# A nanobody against a Sphingomonas VapC toxin

A phenylalanine at the end of a helix, right beside an arginine, was the most distinctive residue of this site on a type II toxin-antitoxin system VapC family toxin from Sphingomonas. Every structure and binding outcome described here was computed, and none was measured.

Target sequence: MIIDTSALVAMFADEPERPRFLLSLSRAQGRLVSAGCWMEFGTVLVRRFGIRTPATVQASFAAALDIQTSPVEERQAAAAALGYATYGRGSGHRACLNFGDCFAYALSKVTGEPLLFKGNDFNHTDLLLAPESAFPR

Starting nanobody: QVQLVESGGGLVQAGGSLRLSCAASGSTSSIRNMGWYRQAPGKQRDFLAVIFRQLPNIYADSVKGRFTISRDNAKNTAYLQMNSLKVEDTAVYYCAADSKDRPDGLYWGQGTQVTVSS

Folding the sequences together gives this model.
């Protein structure tokens, strides 16, 4: 199971999607986050929650949810660039991925693991989507 | 609108204990997470603890094992139990709340002074 930044924030901030996302994680064999998404999550902790040392809070949150981080390697960079060419802003595609989305896209693409996310950003991509993300609109 | 009021601060000797309270009022049904922060003289405000619904609480490393956050939802009140206090714990302690009606920031209390003497 690959986790986008949007799902991390939803679970941290106790958004309405949290119970459904926690259920999805409870069924997953692995819980993996791109280092790019992990960095983006840290910036949300600083900006929205005033946590100036986000790494400590992120480590505790990862331990609580049994989340592992994945480094961004060359295979992911190649997949991200191709995914952006196909689905990125300015491509004409309805998916309209931004820079941050490409980290989650790339990791899901190279692993073949389903993606857990909030919202509509990935619904029109070629990714395998977690059932809890694909339905709630 | 959410209003937060801290209480329970004061002077305590090193090794002692204090319990802080944070009473929330106003639109309290919109509150999600509650947390504690502190600001020592000449320093920036630091995160201490956050309490979730249905997830384990998270603590800063500097207070883990000594401080315990808790919440009474019926009273709309969060607590910070502070044990084994050290002189370096001297600070103004702030309560914060994350709320549905303010997704871009936190509500803050006015703060309560904690002074730990050697």
């Amino acid at each position: 199971m690959i986790i986008d930044t949007s799902a991390l924030v939803a679970m941290f901030a106790d958004e309405p999607e949290r119970p459904r996302f926690l259920l999805s994680l409870s069924r997953a064999q692995g819980r993996l986050v791109s280092a790019g998404c992990w960095m983006e999550f840290g910036t949300v902790l600083v900006r929205r929650f005033g946590i100036r040392t986000p790494a400590t809070v992120q480590a505790s949150f990862a331990a609580a949810l049994d989340i592992q981080t994945s480094p961004v390697e060359e295979r992911q960079a190649a997949a991200a660039a191709l995914g952006y060419a196909t689905y990125g802003r300015g491509s004409g595609h309805r998916a309209c991925l931004n820079f941050g989305d490409c980290f989650a896209y790339a990791l899901s693409k190279v692993t073949g693991e389903p993606l857990l996310f909030k919202g509509n950003d990935f619904n029109h991509t070629d990714l395998l989507l977690a059932p809890e993300s694909a339905f709630p609109r | 609108q959410v209003q937060l009021v801290e209480s329970g601060g004061g002077l305590v000797q090193a090794g002692g204990s204090l319990r802080l309270s944070c009473a929330a009022s106003g639109s309290t049904s919109s509150i999600r997470n509650m947390g504690w922060y502190r600001q020592a003289p000449g320093k920036q405000r630091d995160f201490l603890a956050v309490i979730f619904r249905q997830l384990p609480n998270i603590y800063a490393d500097s207070v883990k094992g000594r401080f315990t956050i808790s919440r009474d939802n019926a009273k709309n009140t969060a607590y910070l139990q502070m044990n084994s206090l050290k002189v370096e714990d001297t600070a103004v302690y702030y309560c914060a709340a994350d709320s549905k009606d303010r997704p871009d920031g936190l509500y803050w209390g006015q703060g309560t002074q904690v002074t730990v003497s050697s």

Numbering is sequential along each chain and follows no antibody scheme. The binder's CDR3 met that pair, target F49 and R48, while CDR1 lay by target F12 and D14. CDR2 covered a mostly hydrophobic surface that included target F12, L22, V57 and F61. Each candidate was made from, and compared with, the best design so far.

## CDR3 and CDR2 on the target's helices

The first candidate, D98H+K100R, was predicted to improve binding. Binder D98 had formed a salt bridge with target R48 while touching F49. Histidine replaced the bridge with a hydrogen bond, kept F49 and reached A13, so its ring may have suited this partly nonpolar spot. Position 100 made no lasting contact either way, and binder R32 no longer sat near the like charge of R48. Both edits were carried forward, their effects unseparated.

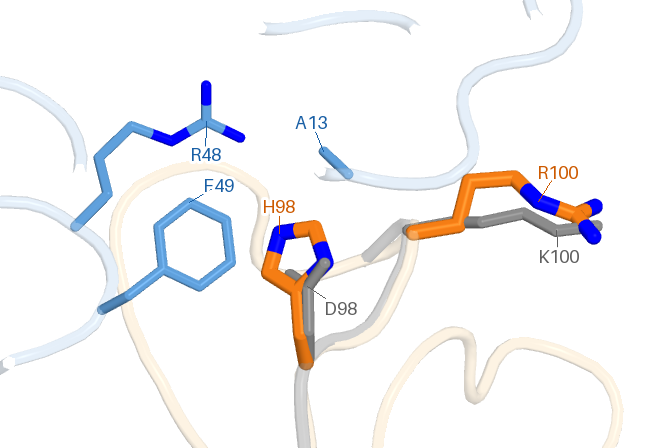
D98H+K100R near target A13, R48 and F49, with old side chains gray, new ones orange and target residues blue. Here and below, any dashes link polar atoms that lie close in one sampled model; some don't hold up in repeat predictions, and the text doesn't count them.

F52Y+R53K+L55R, in CDR2, was predicted to impair binding severely. Binder F52 had rested on target F12, R53 had grazed D14 and R18, and L55 had brushed M11, R18, F61 and L65. The variant could not be placed reliably, but a hydroxyl and a positive charge were plausibly unwelcome among hydrophobic residues and a target arginine.

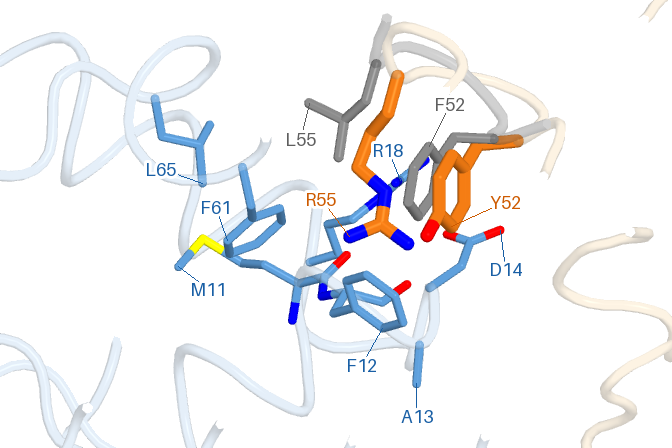
L55R and F52Y, laid onto the earlier design's pose, near target M11, F12, R18, F61 and L65.

With R32K+G105K, predicted binding diminished. Lysine at binder 32 touched target D14 as arginine had, while K105 lost glycine's faint contact with R48. These small differences did not explain the decline.

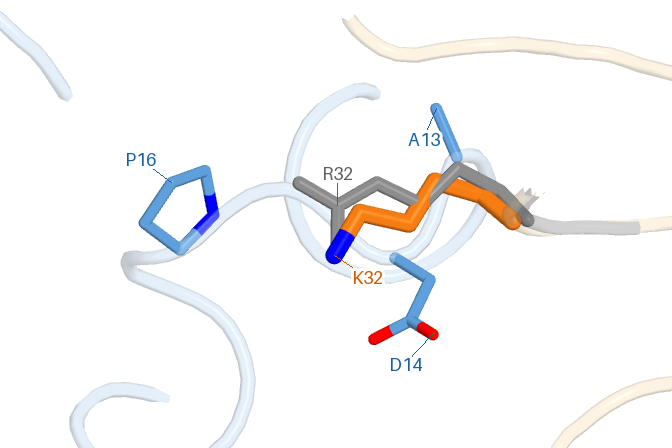
R32K beside target A13, D14 and P16.

The single CDR3 edit L106W was predicted to diminish binding sharply. Leucine had lain against target F49, and with tryptophan no dependable complex emerged. The larger, rigid ring probably did not fit there.

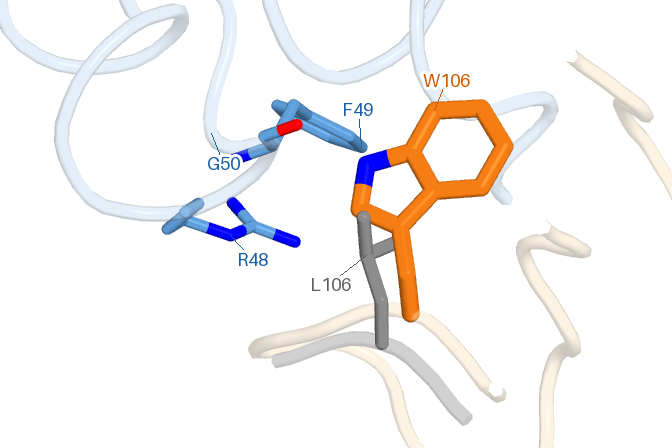
L106W beside target R48, F49 and G50.

Q54K+P103M was predicted to impair binding. Methionine kept proline's backbone hydrogen bond to target R48 and added contact with E15. Binder 54 only skimmed target R18 before and after, though lysine may have been repelled by it.

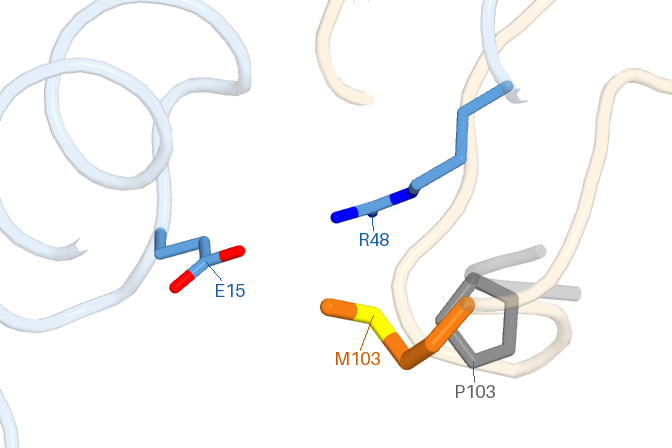
P103M with target E15 and R48.

F52L+Q54E+P103K was predicted to boost binding. Leucine at binder 52 touched both target F12 and F61, where phenylalanine had touched only F12. E54 offered a complementary charge near R18, although contact remained marginal. K103 kept the backbone bond to R48, and binder R100 now met target P16. No edit could be credited alone, and all three entered the best design so far.

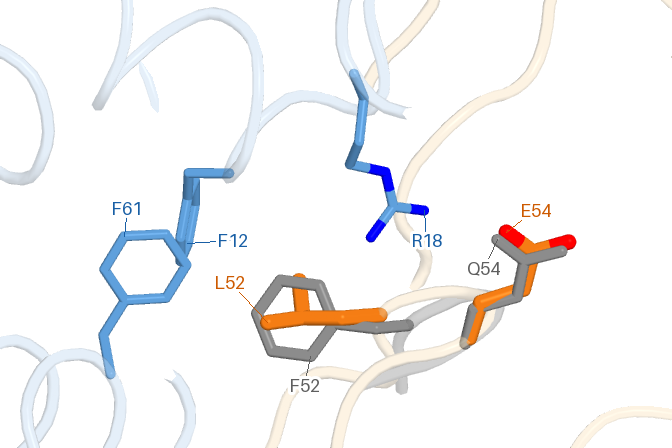
F52L and Q54E with target F12, R18 and F61.

For L52F+H98L+K103R, the prediction was greatly impaired binding. The restored phenylalanine still touched target F12 and F61, and R103 kept the backbone bond. L98 touched A13 and F49 but could not make histidine's hydrogen bond to R48. That loss may have mattered, and new contacts from binder L55 to target L65 and binder D61 to target T56 did not rescue the candidate.

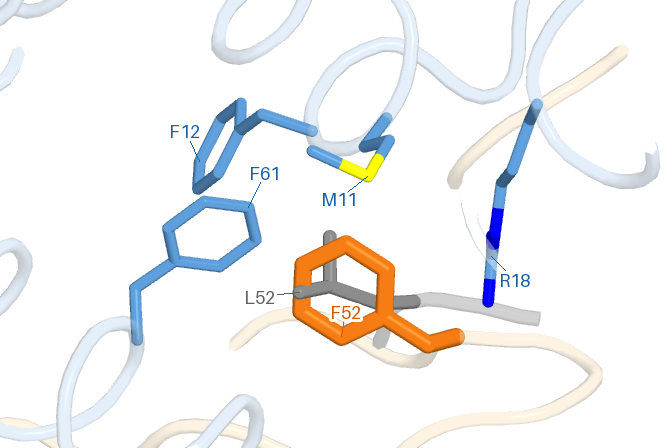
L52F among target M11, F12, R18 and F61.

## CDR1 and CDR2 on either side of target F12

N33F+G105L left predicted binding about unchanged. Binder N33 had hydrogen-bonded to the backbone of target F12, whereas phenylalanine leaned on F12 and F49. L105 made no lasting contact. Binder R32 gained a salt bridge with D14 and binder D46 engaged target R52, but L55 lost target L22. Gains and losses may have cancelled, and the edits were not kept.

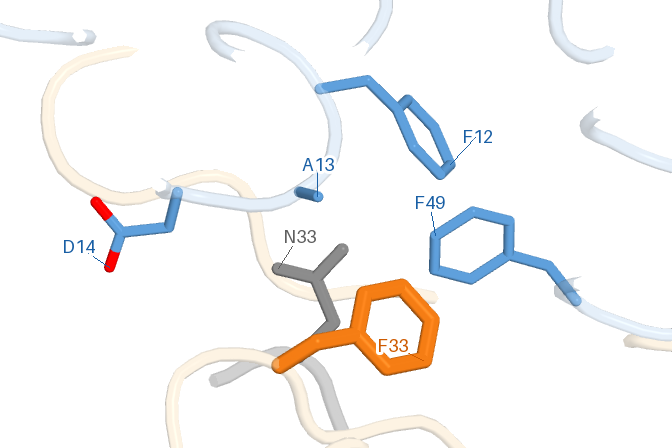
N33F with target F12, A13, D14 and F49.

P56Y+I58Q was predicted to diminish binding drastically. Binder P56 had sat against target A64, and I58 had spanned V57, S60 and F61. No trustworthy arrangement was found for the variant. Replacing a compact proline and putting a polar amide on a hydrophobic patch were both plausible causes.

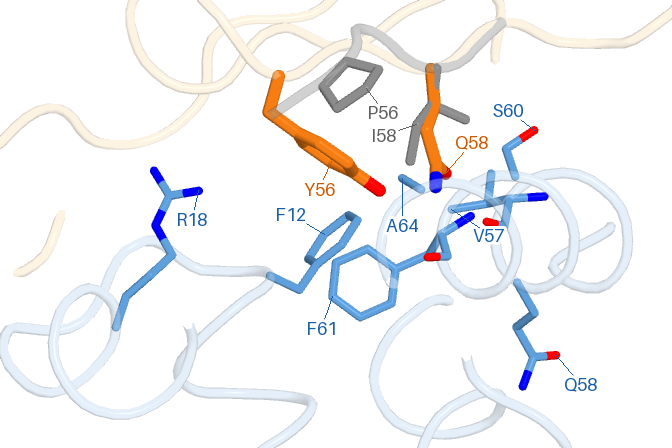
I58Q and P56Y, laid onto the earlier design's pose, near target V57, S60, F61 and A64.

R32F+L52V+R53L was predicted to impair binding heavily. Binder R32 had touched target D14, L52 had bridged F12 and F61, and R53 had formed a salt bridge with D14 and a backbone bond to R18, despite their like charges. The new placement was uncertain, but the edits removed both positive partners of D14 and shortened a hydrophobic contact residue.

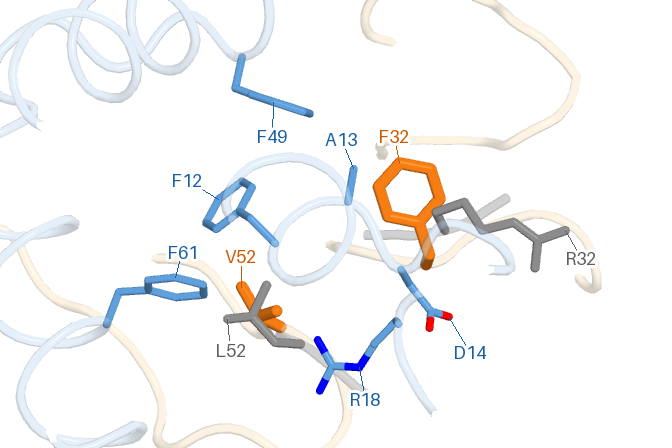
R32F and L52V near target F12, D14, F49 and F61.

Predicted binding diminished steeply with L55F+D104L+G105A. Binder L55 had lain against target R18 and L22, while D104 and G105 had only grazed R47 and R48. Without a reliable model of the complex, either crowding by phenylalanine or a reshaped CDR3 could have been responsible.

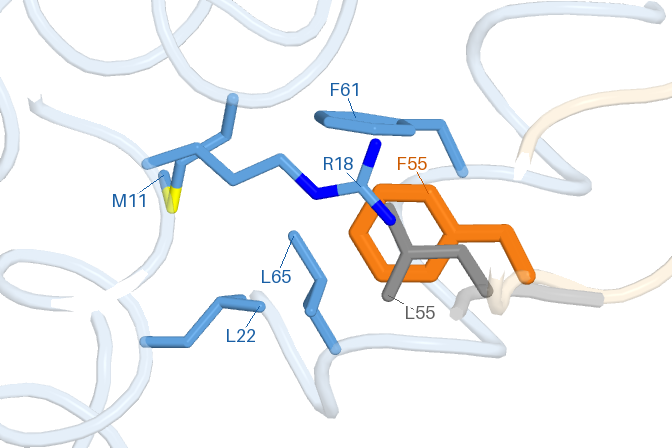
L55F near target M11, R18, L22, F61 and L65.

## The V57 and F61 patch and the edge of CDR3

I58V+K103D+G105W was predicted to impair binding greatly. The shorter valine kept target V57 and S60 but no longer reached F61. D103 lost the backbone bond to R48 despite its complementary charge, W105 found no stable partner, and binder L55 left target L22. The interface appeared to loosen in several places at once.

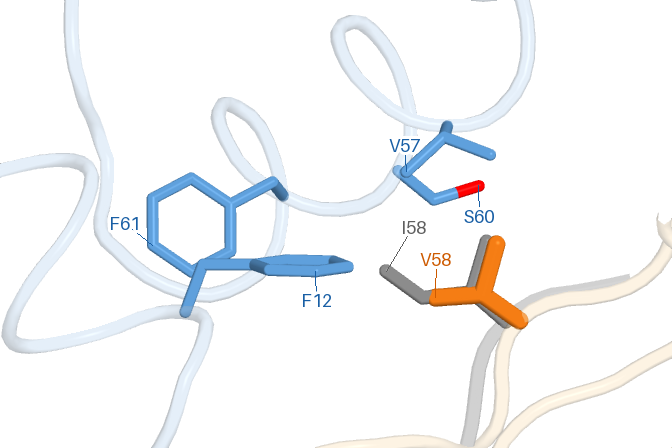
I58V with target F12, V57, S60 and F61.

R100K+G105S made no appreciable difference to predicted binding. Lysine gave up arginine's contact with target P16, serine skimmed R48 as glycine had, and L55 again lost L22. The P16 contact therefore seemed dispensable, and the best design so far stayed as it was.

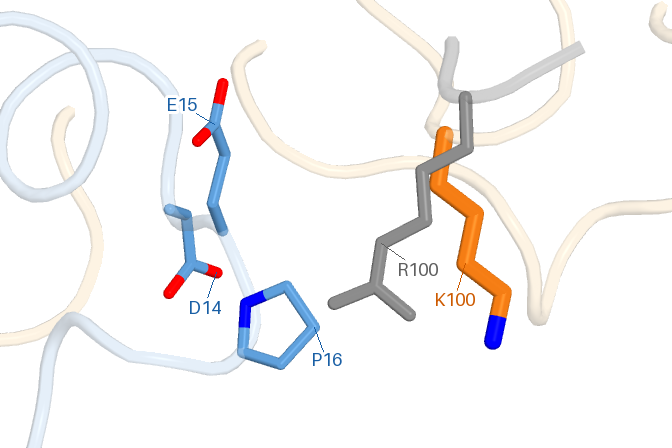
R100K near target D14, E15 and P16.

## The D14 loop and the neighboring phenylalanines

R32H, on its own, was predicted to diminish binding. Histidine kept the contact with target D14 and added a hydrogen bond to its backbone. That apparently did not make up for losing a long, positively charged side chain beside an aspartate.

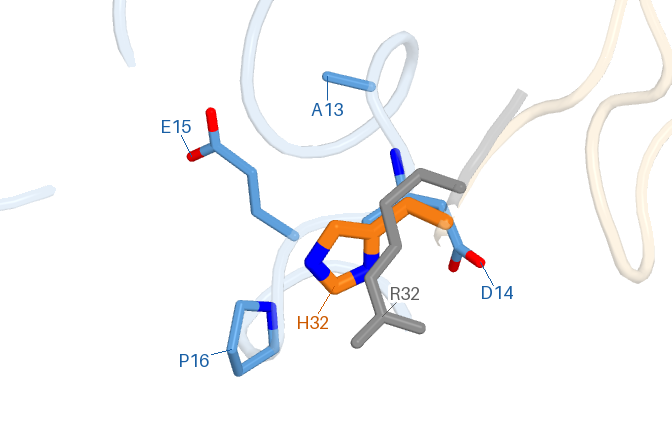
R32H beside target A13, D14, E15 and P16.

I58F+R100K was predicted to impair binding by a wide margin. Phenylalanine kept target V57, S60 and F61 and added F12, while K100 again lost P16. Binder R32 gained a bond to the D14 backbone, and N33 reached A13. Since R100K had been tolerated alongside G105S, suspicion fell on the ring at 58, perhaps too bulky despite its wider reach.

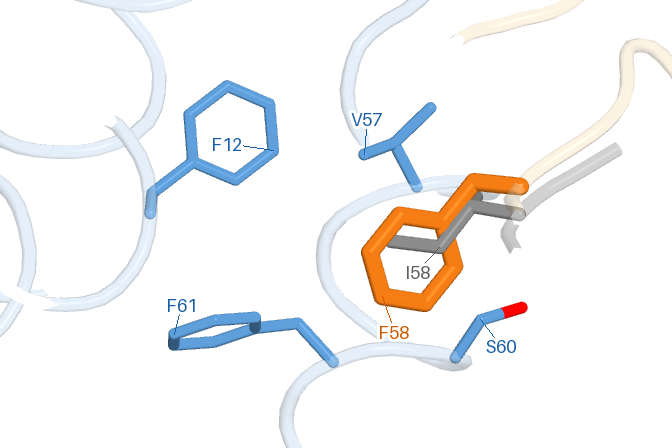
I58F with target F12, V57, S60 and F61.

Tried alone, R32F was predicted to diminish binding. The ring touched target A13 and F49 as well as D14, and binder R100 exchanged its P16 contact for a salt bridge with D14. Lysine had not matched arginine here either, albeit with a second edit, so the guanidinium group may have offered more than charge.

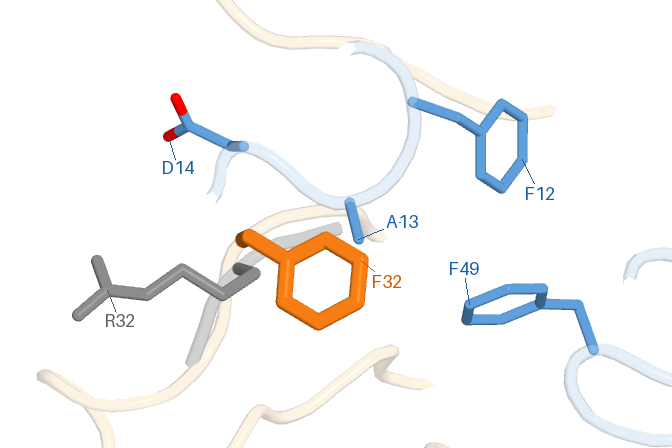
R32F with target F12, A13, D14 and F49.

N33L was predicted to boost binding. Leucine gave up asparagine's hydrogen bond to the target F12 backbone and nestled against F12, A13 and F49, while binder L55 gained L65. Filling this nonpolar space seemed worth more than the bond. Phenylalanine had brought no net gain here when paired with G105L, so leucine's shape may have fitted better. The edit was kept.

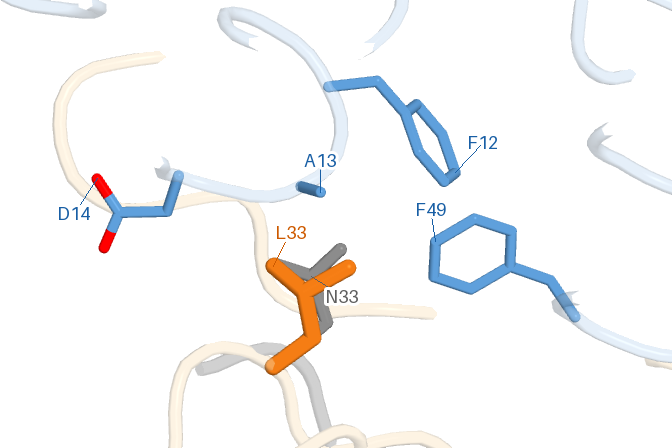
N33L with target F12, A13, D14 and F49.

## What the target wants from a binder

The best design overall carried N33L+F52L+Q54E+D98H+K100R+P103K. It was predicted to bind far better than the starting nanobody, with a confidently modelled interface.

Final nanobody: QVQLVESGGGLVQAGGSLRLSCAASGSTSSIRLMGWYRQAPGKQRDFLAVILRELPNIYADSVKGRFTISRDNAKNTAYLQMNSLKVEDTAVYYCAAHSRDRKDGLYWGQGTQVTVSS

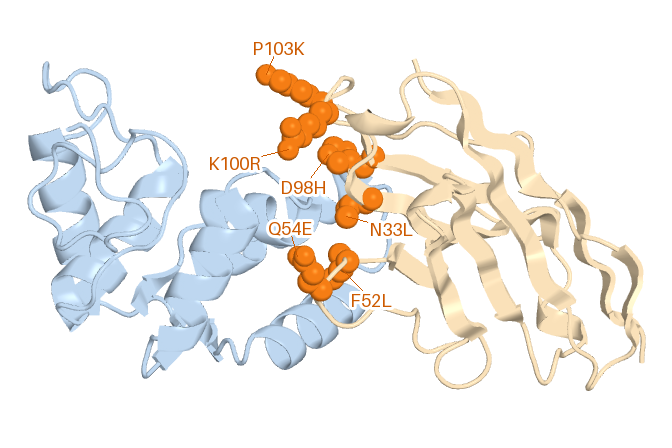
The whole final complex, with the target pale blue, the binder pale orange and side chains that differ from the start as orange spheres.

The predictions favored medium-sized aliphatic side chains against the target's phenylalanines: binder L33 between F12 and F49, L52 on F12 and F61, I58 on V57 and F61, and L106 on F49. Binder L55 on target L22 and L65, P56 on A64 and H98 on F49 extended that surface. The evidence was cleanest at 33 and 106, where single edits were tried.

Around this core, the models favored binder R32 and R53 beside target D14, and E54 opposite R18, with which it formed a salt bridge in the final design. Binder 103 held R48 through a backbone bond. The unedited framework residues Y37, Q44 and F47 engaged the target's F49 backbone, R52, and I51 and V57, respectively.

The predictions argued against tryptophan at 106 and against replacing R32. Less directly, they disfavored large rings or polar groups at 55 and 58, valine at 52 or 58, leucine at 98 and aspartate at 103. Extra contacts often accompanied diminished predicted binding, so side-chain size and chemistry appeared to matter more than how much of the target a residue touched.